# Changing a nanobody against a Hexamita thioredoxin domain

The target is a thioredoxin domain-containing protein from Hexamita inflata, possibly one domain of it: MLSLLVSFQLVADLTQTLPKHMSKNKPLFVSYVTRWSLESRPLQDQFDILERQLGHSKIRIAKVLCDVNPEICMEHDVPYFPHIVLYQPGQLPKIYKGQMTAELMQEWLKTNLK

The starting binder is a 124-residue nanobody: QVQLQESGGGLVQAGGSLKLSCTASGLIFSRYIMGWFRQIARKKREFVASISPGDGTTNYLDSVKGRFIISRDDAKNTLYLQMNSLKPEDTAVYYCAAARIDPSSSTGRLTVYWGQGTQVTVSS

Structure prediction before any mutation:
Amino acid sequence: MLSLLVSFQLVADLTQTLPKHMSKNKPLFVSYVTRWSLESRPLQDQFDILERQLGHSKIRIAKVLCDVNPEICMEHDVPYFPHIVLYQPGQLPKIYKGQMTAELMQEWLKTNLK
Amino acid sequence: QVQLQESGGGLVQAGGSLKLSCTASGLIFSRYIMGWFRQIARKKREFVASISPGDGTTNYLDSVKGRFIISRDDAKNTLYLQMNSLKPEDTAVYYCAAARIDPSSSTGRLTVYWGQGTQVTVSS
């Protein structure tokens, strides 16, 4: 279990910094959540698995806490939680509407990343 | 049903001031986060200012901080934005917004209502 402590690649919390990361030339896969929905352990576990499997060298896996910063979620037209969106430079946002498993999200990303 | 109506926009010279108002109907105003957003032509809508229900905590876009003052009058169901020291960069359509996270759902829902917008034009 020491290796889990050394492997500290965590889902980025962009609640206060999302605008800065939106201006970078890197794809961003964002889960808009509240602390209630994030506290549903299966959802958090799936995001952690996805981060470990994809890493952040090619795409950034992130979360935004809309109960902490509702203004940013209003700005991005977030209607419900969880709400999961792929942002890519020069493309319209793509909403993930599949089952909330790391496997299915990864397969969807393989199809939708350019 | 829910309506948000902005007023007070117009044409003003740089350095001038405007006060925007937004009246709300069809919602319990005192329960909503109220805010102003703006949209410069063909750009995405950006946050300008917000004021929380209850304690009245305010937040501002960095570029307007110290020049713009958001306030709310819950008795009149009215949101205000006092805009001072206006710059040409402030030219935009300004939108009133009301938002609430519904605590009754296990997944949660962010309910947002938008006004129709009011044009502010700052000439140099």

Numbering runs sequentially along each chain and follows no antibody scheme. The site combines a helix with neighboring loops. On the helix, target Pro70, Glu71, Met74 and Glu75 meet the nanobody's framework and its binding loops, the CDRs, while binder Arg45 forms a salt bridge with nearby target Asp77. CDR3 also reaches target Trp36 and Asp67 and hydrogen-bonds, backbone to backbone, with target Pro79 and Phe81.

All structures and shifts in binding described here are computed; none is measured. Each mutant alters the template, meaning the best binder so far, and is compared with it. Changes carry forward only when a mutant becomes the template.

## Ile33 to Met, Val112 to Met

Ile33 in CDR1 rests on target Pro70, and Val112 in CDR3 on target Met74. With methionine at both positions, the mutant is predicted to bind far worse. No reliable complex emerges, so it is only a guess that the longer chains crowd the helix.

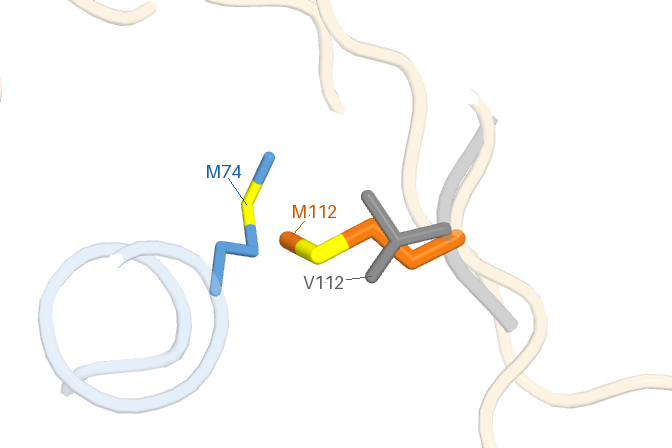
Val112 to Met, overlaid on the template's pose, with the old side chain gray, the new one orange and target Met74 blue. Here and below, any dashes link polar atoms that lie close in one sampled model; only those that persist from model to model count as bonds in the text.

## Ala99 to Val, Thr107 to Met

In CDR3, Ala99 sits against target Met74, while Thr107 grazes target Ser37, Phe81 and Pro82. Predicted binding is far worse, and the binder cannot be placed with confidence. Valine's branch may need more room than Met74 leaves.

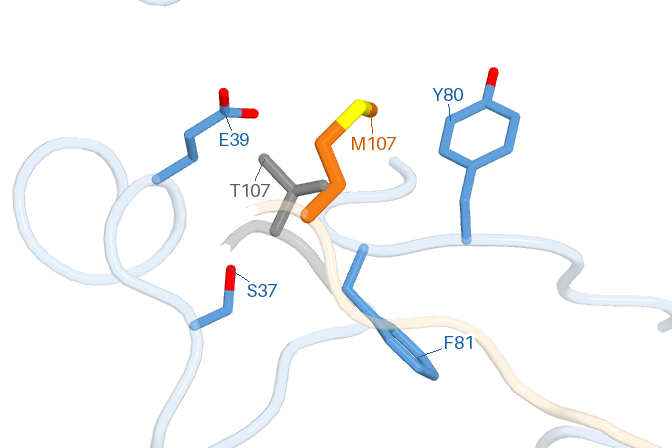
Thr107 to Met beside target Ser37, Glu39, Tyr80 and Phe81.

## Ala99 to Ile, Thr107 to Gly

Isoleucine replaces the alanine on target Met74, and glycine removes the side chain skimming target Phe81. This pair is predicted to bind far worse, with no dependable structure. Branching at 99 is again a suspect, although glycine could also loosen the loop.

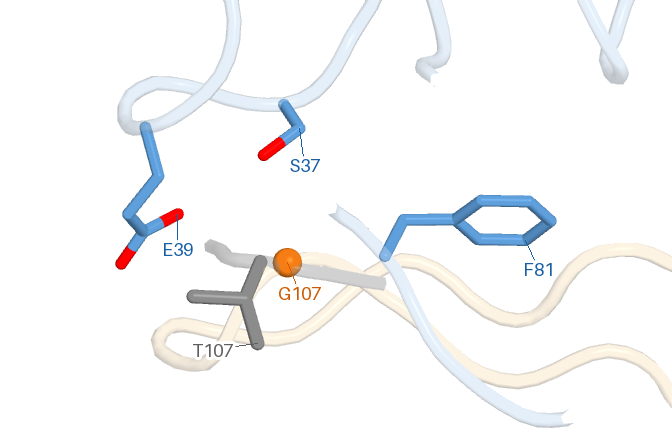
Thr107 to Gly near target Ser37, Glu39 and Phe81.

## Ile101 to Phe, Thr107 to Ser

Ile101 in CDR3 lies against target Trp36, Asp67 and Phe81; Thr107 makes only glancing contact. The mutant is predicted to bind better and becomes the template. Phe101 keeps those partners and adds target Cys66 and Pro70, while Ser107 has no lasting contact. The nonpolar ring plausibly suits this patch, but neither change is tested alone.

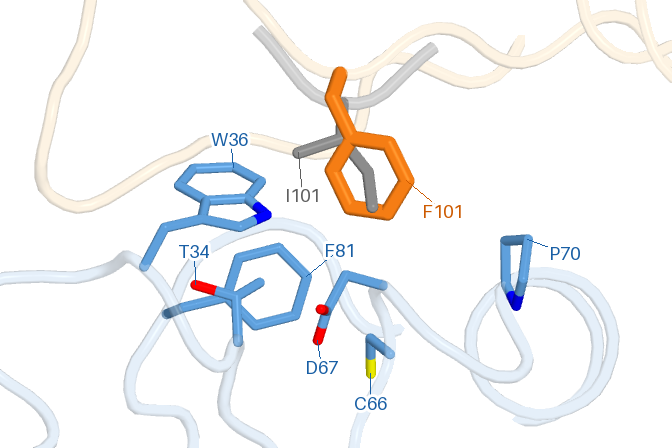
Ile101 to Phe among target Trp36, Cys66, Asp67, Pro70 and Phe81.

## Phe101 to Tyr, Ser107 to Asp

Phe101, nestled against target Trp36 and Phe81, gains a hydroxyl, and the unengaged Ser107 becomes acidic. Binding is predicted to be far worse, and the docking is uncertain. Burying a hydroxyl may be costly, as may bringing a negative charge near target Glu39.

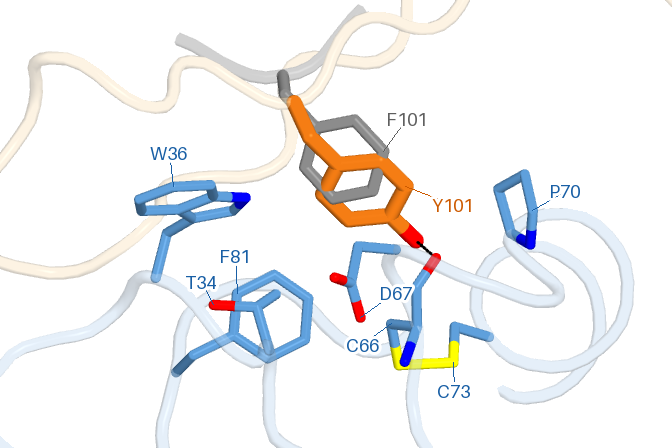
Phe101 to Tyr with target Trp36, Cys66, Asp67, Pro70 and Phe81.

## Phe101 to Tyr, Arg109 to Asn

The same ring change now accompanies replacement of CDR3's Arg109, which brushes target Pro79, Tyr80 and Phe81. The prediction is far worse binding, without a trustworthy complex. Tyrosine is common to both mutants, which suggests, without proving, that the patch disfavors its polar tip.

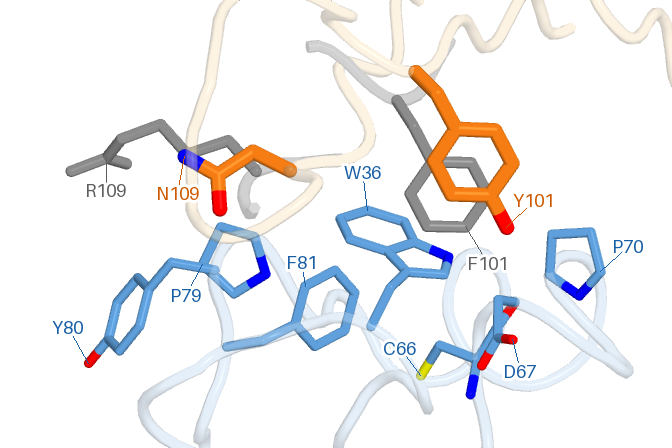
Phe101 to Tyr and Arg109 to Asn, overlaid on the template's pose, near target Trp36, Asp67, Tyr80 and Phe81.

## Ser50 to Arg, Ala99 to Phe

Ser50 in CDR2 hydrogen-bonds to target Glu71, and Ala99 touches target Met74. Enlarging both gives a mutant predicted to bind worse. Arg50 forms a salt bridge with Glu71, Phe99 retains Met74, and both reach target Pro70. Other contacts appear too, but binder Ile33 leaves Pro70, Arg45 loses target Asp77, and Leu110 loses target Cys73. The bulk seems to shift the binder at a cost that the new contacts do not repay.

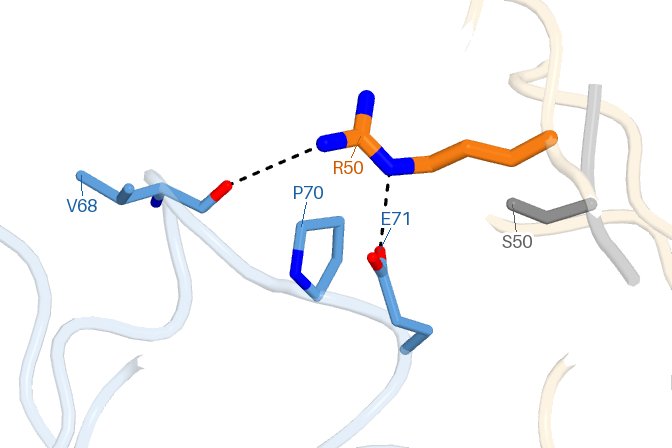
Ser50 to Arg beside target Val68, Pro70 and Glu71.

## Phe101 to Leu, Ser107 to Val

Phe101 spans the patch from target Trp36 to Pro70, whereas Ser107 has no regular partner. Predicted binding is essentially unchanged, so the template stays. Leu101 holds only target Asp67 and Phe81, and Val107 skims target Ser37, Glu39 and Phe81. The reduced packing at 101 does not explain the tie; nonpolar character may matter more than reach.

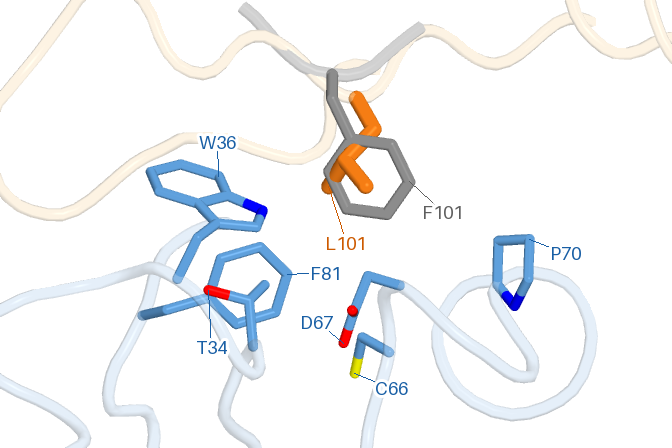
Phe101 to Leu among target Trp36, Asp67, Pro70 and Phe81.

## Ile33 to Tyr, Leu110 to Trp

Ile33 contacts target Pro70. Leu110 in CDR3 fits against target Cys73 and Phe81, its backbone bonded to that of target Pro79. The aromatic pair is predicted to bind far worse, with no convincing placement. Either ring could overfill an already occupied space.

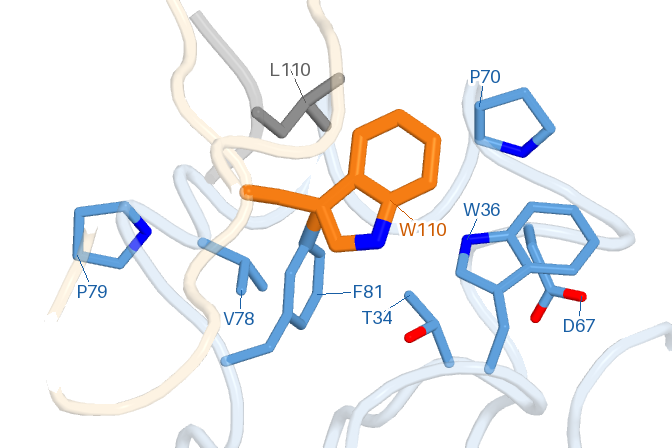
Leu110 to Trp with target Trp36, Pro70, Val78, Pro79 and Phe81.

## Ser50 to Lys, Ala97 to Tyr

Ser50 bonds to target Glu71, while Ala97, at the base of CDR3, just reaches target Met74. Far worse binding is predicted, and the complex is unresolved. Lysine complements glutamate in charge, so crowding by either new residue seems the likelier problem.

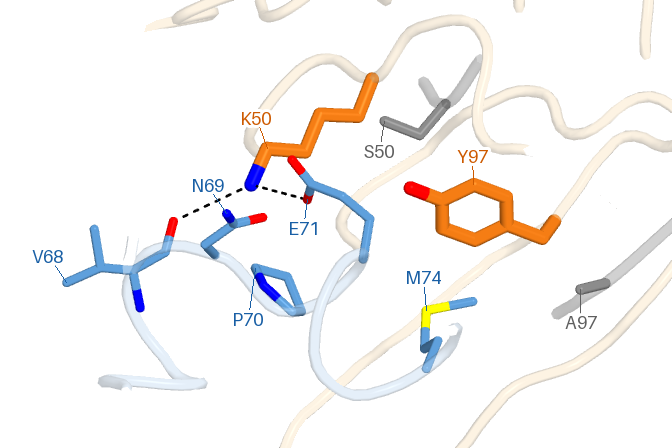
Ser50 to Lys and Ala97 to Tyr near target Pro70, Glu71 and Met74.

## Ser106 to Tyr, Arg109 to Trp

These CDR3 residues make light contact, Ser106 with target Leu38 and Arg109 with target Pro79 through Phe81. The mutant is predicted to bind far worse. Tyr106 leans on Leu38 and its backbone bonds to target Ser37, while Trp109 meets target Tyr80. However, binder Gly108 and Leu110 lose their backbone bonds to Phe81 and Pro79. The rings probably pull CDR3 out of alignment.

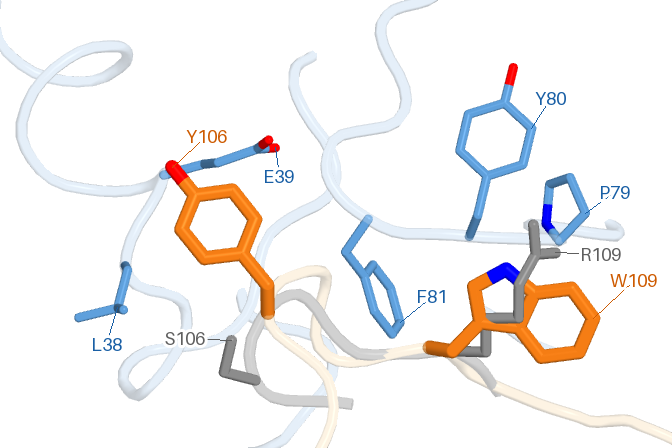
Ser106 to Tyr and Arg109 to Trp beside target Leu38, Pro79, Tyr80 and Phe81.

## Ile33 to Leu, Ser107 to Arg

Ile33 rests on target Pro70, and Ser107 holds nothing consistently. Predicted to bind better, this mutant becomes the template. Leu33 touches both Pro70 and target Glu71. Arg107 lies along target Tyr80, forms a salt bridge with target Glu39 and hydrogen-bonds to the backbone of target Phe81 and Pro82. Its length and charged, hydrogen-donating tip offer a likely explanation, though Leu33 may contribute.

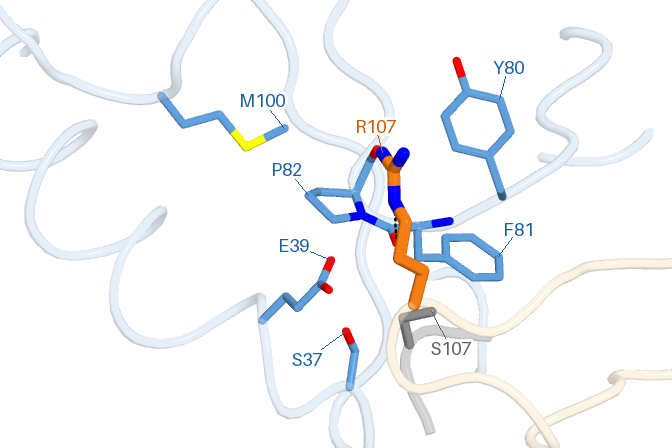
Ser107 to Arg among target Glu39, Tyr80, Phe81 and Pro82.

## Leu33 to Tyr, Arg107 to Phe

Leu33 covers target Pro70 and Glu71, while Arg107 links target Glu39 to the loop around target Phe81. Replacing them is predicted to make binding far worse. Tyr33 keeps only Pro70, Phe107 merely grazes target Phe81 and Pro82, and binder Pro103 leaves target Trp36. Phenylalanine cannot reproduce arginine's polar bonds, which probably accounts for part of the decline.

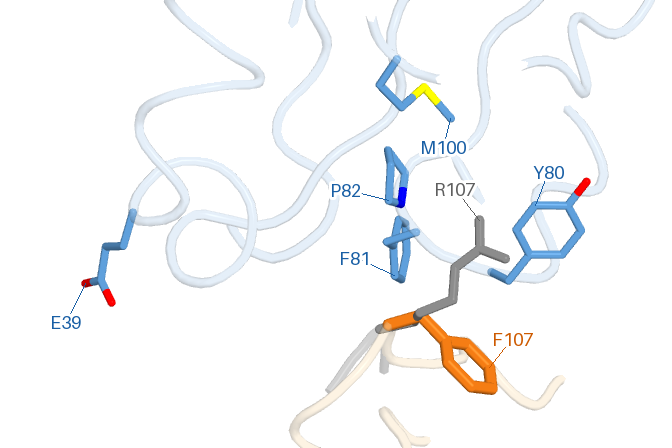
Arg107 to Phe with target Glu39, Tyr80, Phe81 and Pro82.

## Leu33 to Lys, Leu110 to Tyr

Leu33 lies on target Pro70 and Glu71, and Leu110 on target Cys73 and Phe81. This mutant is predicted to bind far worse and has no reliable bound structure. Both changes put polar tips where leucine packed, which may spoil the fit.

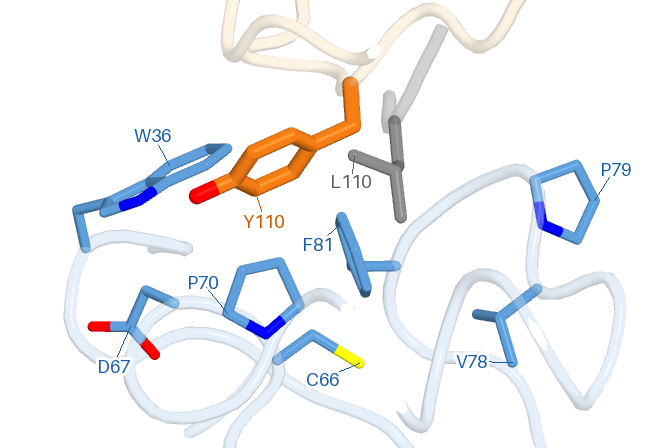
Leu110 to Tyr, overlaid on the template's pose, near target Val78, Pro79 and Phe81.

## Phe101 to Ser, Arg109 to Val

Phe101 fills the patch by target Trp36 and Phe81, and Arg109 lightly touches the loop around target Tyr80. The result is far worse predicted binding, with contacts too uncertain to read. Small, polar serine would presumably leave the patch uncovered, though valine may also disturb CDR3.

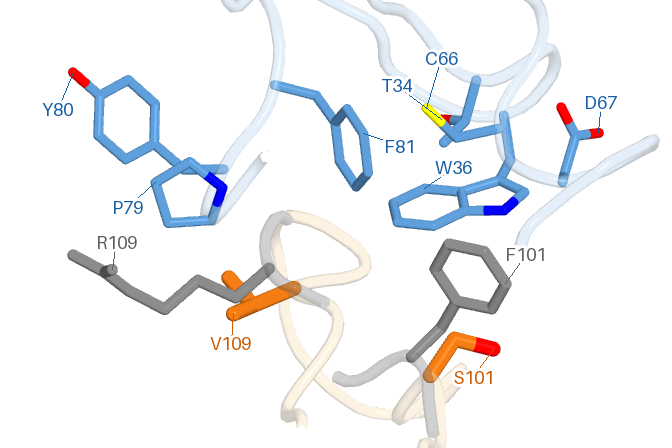
Phe101 to Ser and Arg109 to Val, overlaid on the template's pose, with target Trp36, Asp67, Tyr80 and Phe81.

## Asn59 to Asp, Pro103 to Phe

Asn59 in CDR2 just reaches target Glu71, and Pro103 in CDR3 presses on target Trp36. Together the changes are predicted to make binding far worse, and no clear arrangement emerges. Repulsion between Asp59 and Glu71 is one possibility; a poorly fitting ring at 103 is another.

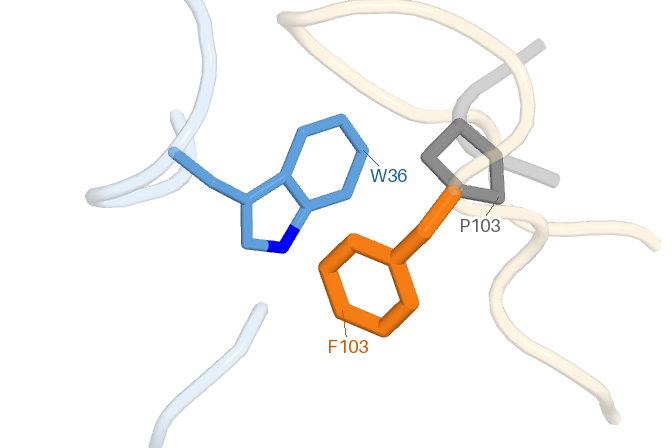
Pro103 to Phe, overlaid on the template's pose, beside target Trp36.

## Pro103 to Arg, Ser106 to Arg

Pro103 contacts target Trp36, and in this template Ser106 hydrogen-bonds to target Glu39. The mutant is predicted to bind better and takes over as template. Arg103 preserves the Trp36 contact, while Arg106 forms a salt bridge with Glu39. Added positive charge near that acid plausibly helps, but the arginines' contributions cannot be separated.

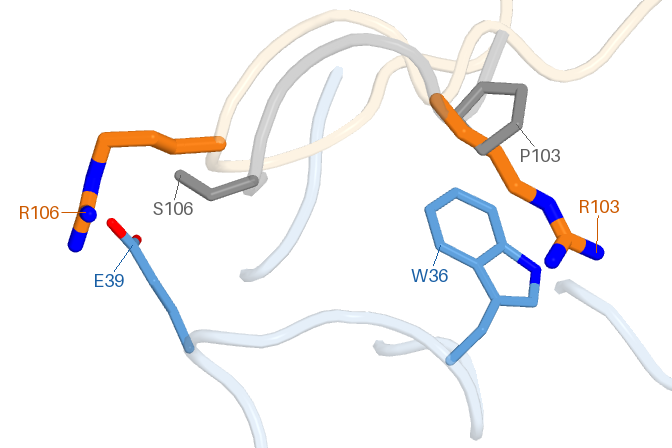
Pro103 to Arg and Ser106 to Arg with target Trp36 and Glu39.

## Arg107 to Met, Leu110 to Ile

Arg107 bonds to target Glu39 and the backbone of target Phe81 and Pro82; Leu110 sits against target Cys73 and Phe81. Binding is predicted to be worse. Met107 retains a backbone bond to target Ser37 and contact with target Tyr80, but loses the bonds of arginine's tip. Ile110 keeps its backbone bond while trading Cys73 for packing against target Pro79. Either loss could matter.

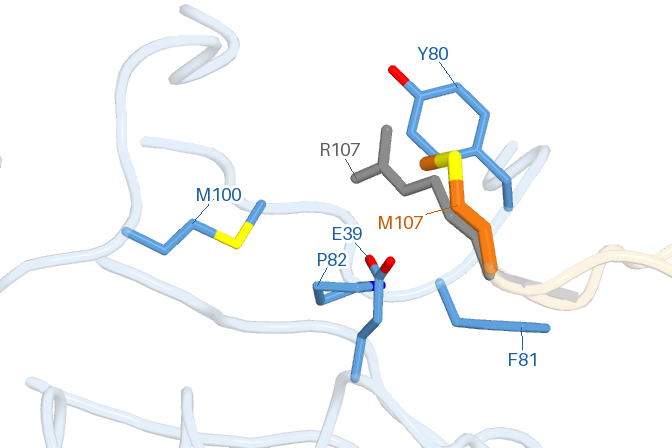
Arg107 to Met near target Glu39, Tyr80, Phe81 and Pro82.

## Ser50 to Asp, Val112 to Asp

Ser50 hydrogen-bonds to target Glu71, and Val112 covers target Met74. With both acidic, the mutant is predicted to bind far worse and finds no dependable position. Asp50 would face a like charge and Asp112 a nonpolar side chain, both probably unfavorable.

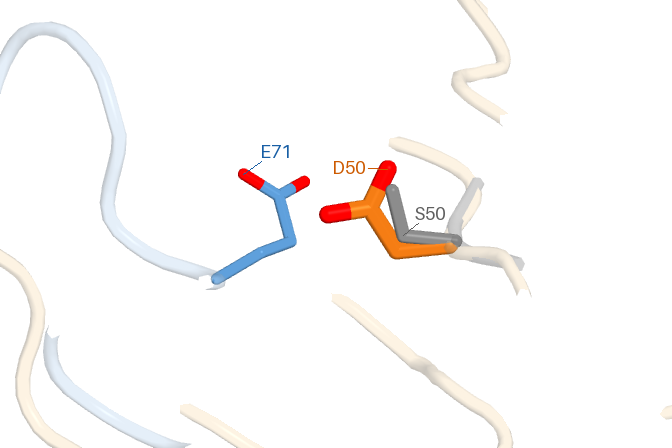
Ser50 to Asp, overlaid on the template's pose, beside target Glu71.

## The resulting design

The best design overall is: QVQLQESGGGLVQAGGSLKLSCTASGLIFSRYLMGWFRQIARKKREFVASISPGDGTTNYLDSVKGRFIISRDDAKNTLYLQMNSLKPEDTAVYYCAAARFDRSSRRGRLTVYWGQGTQVTVSS

It carries Ile33 to Leu, Ile101 to Phe, Pro103 to Arg, Ser106 to Arg and Thr107 to Arg, the last by way of serine. It is predicted to bind far better than the starting nanobody, and its interface is modelled with confidence.

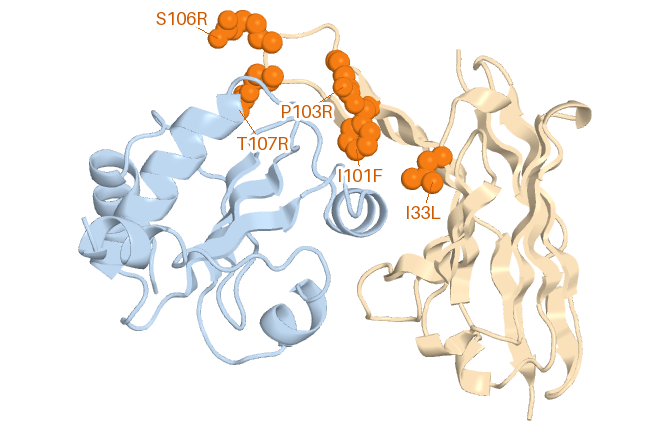
The whole final complex, with the target pale blue, the binder pale orange and side chains that differ from the start as orange spheres.

## What this target wants from a binder

Because the changes come in pairs, preferences at single positions are inferences. Along the target's helix, the predictions favor modest side chains: leucine at binder position 33 against Pro70, serine at 50 bonding to Glu71, and alanine at 99 and valine at 112 against Met74. Framework Phe37, Arg45 and Phe47 support this face but are never varied.

Against the target's loops, the predictions favor a sizeable nonpolar residue at binder position 101, where phenylalanine and leucine fare similarly, and leucine at 110. They also favor arginines at 106 and 107 facing target Glu39, with Arg107 bonding to the target's backbone as well. Arginine at 103 maintains contact with target Trp36.

The predictions disfavor bulky replacements along the helix, acids facing target Glu71 or Met74, tyrosine or serine at binder position 101, and aromatic rings at 33 or 110. They also argue against gaining side-chain contacts at the expense of the backbone bonds that join binder Gly108 and Leu110 to target Phe81 and Pro79.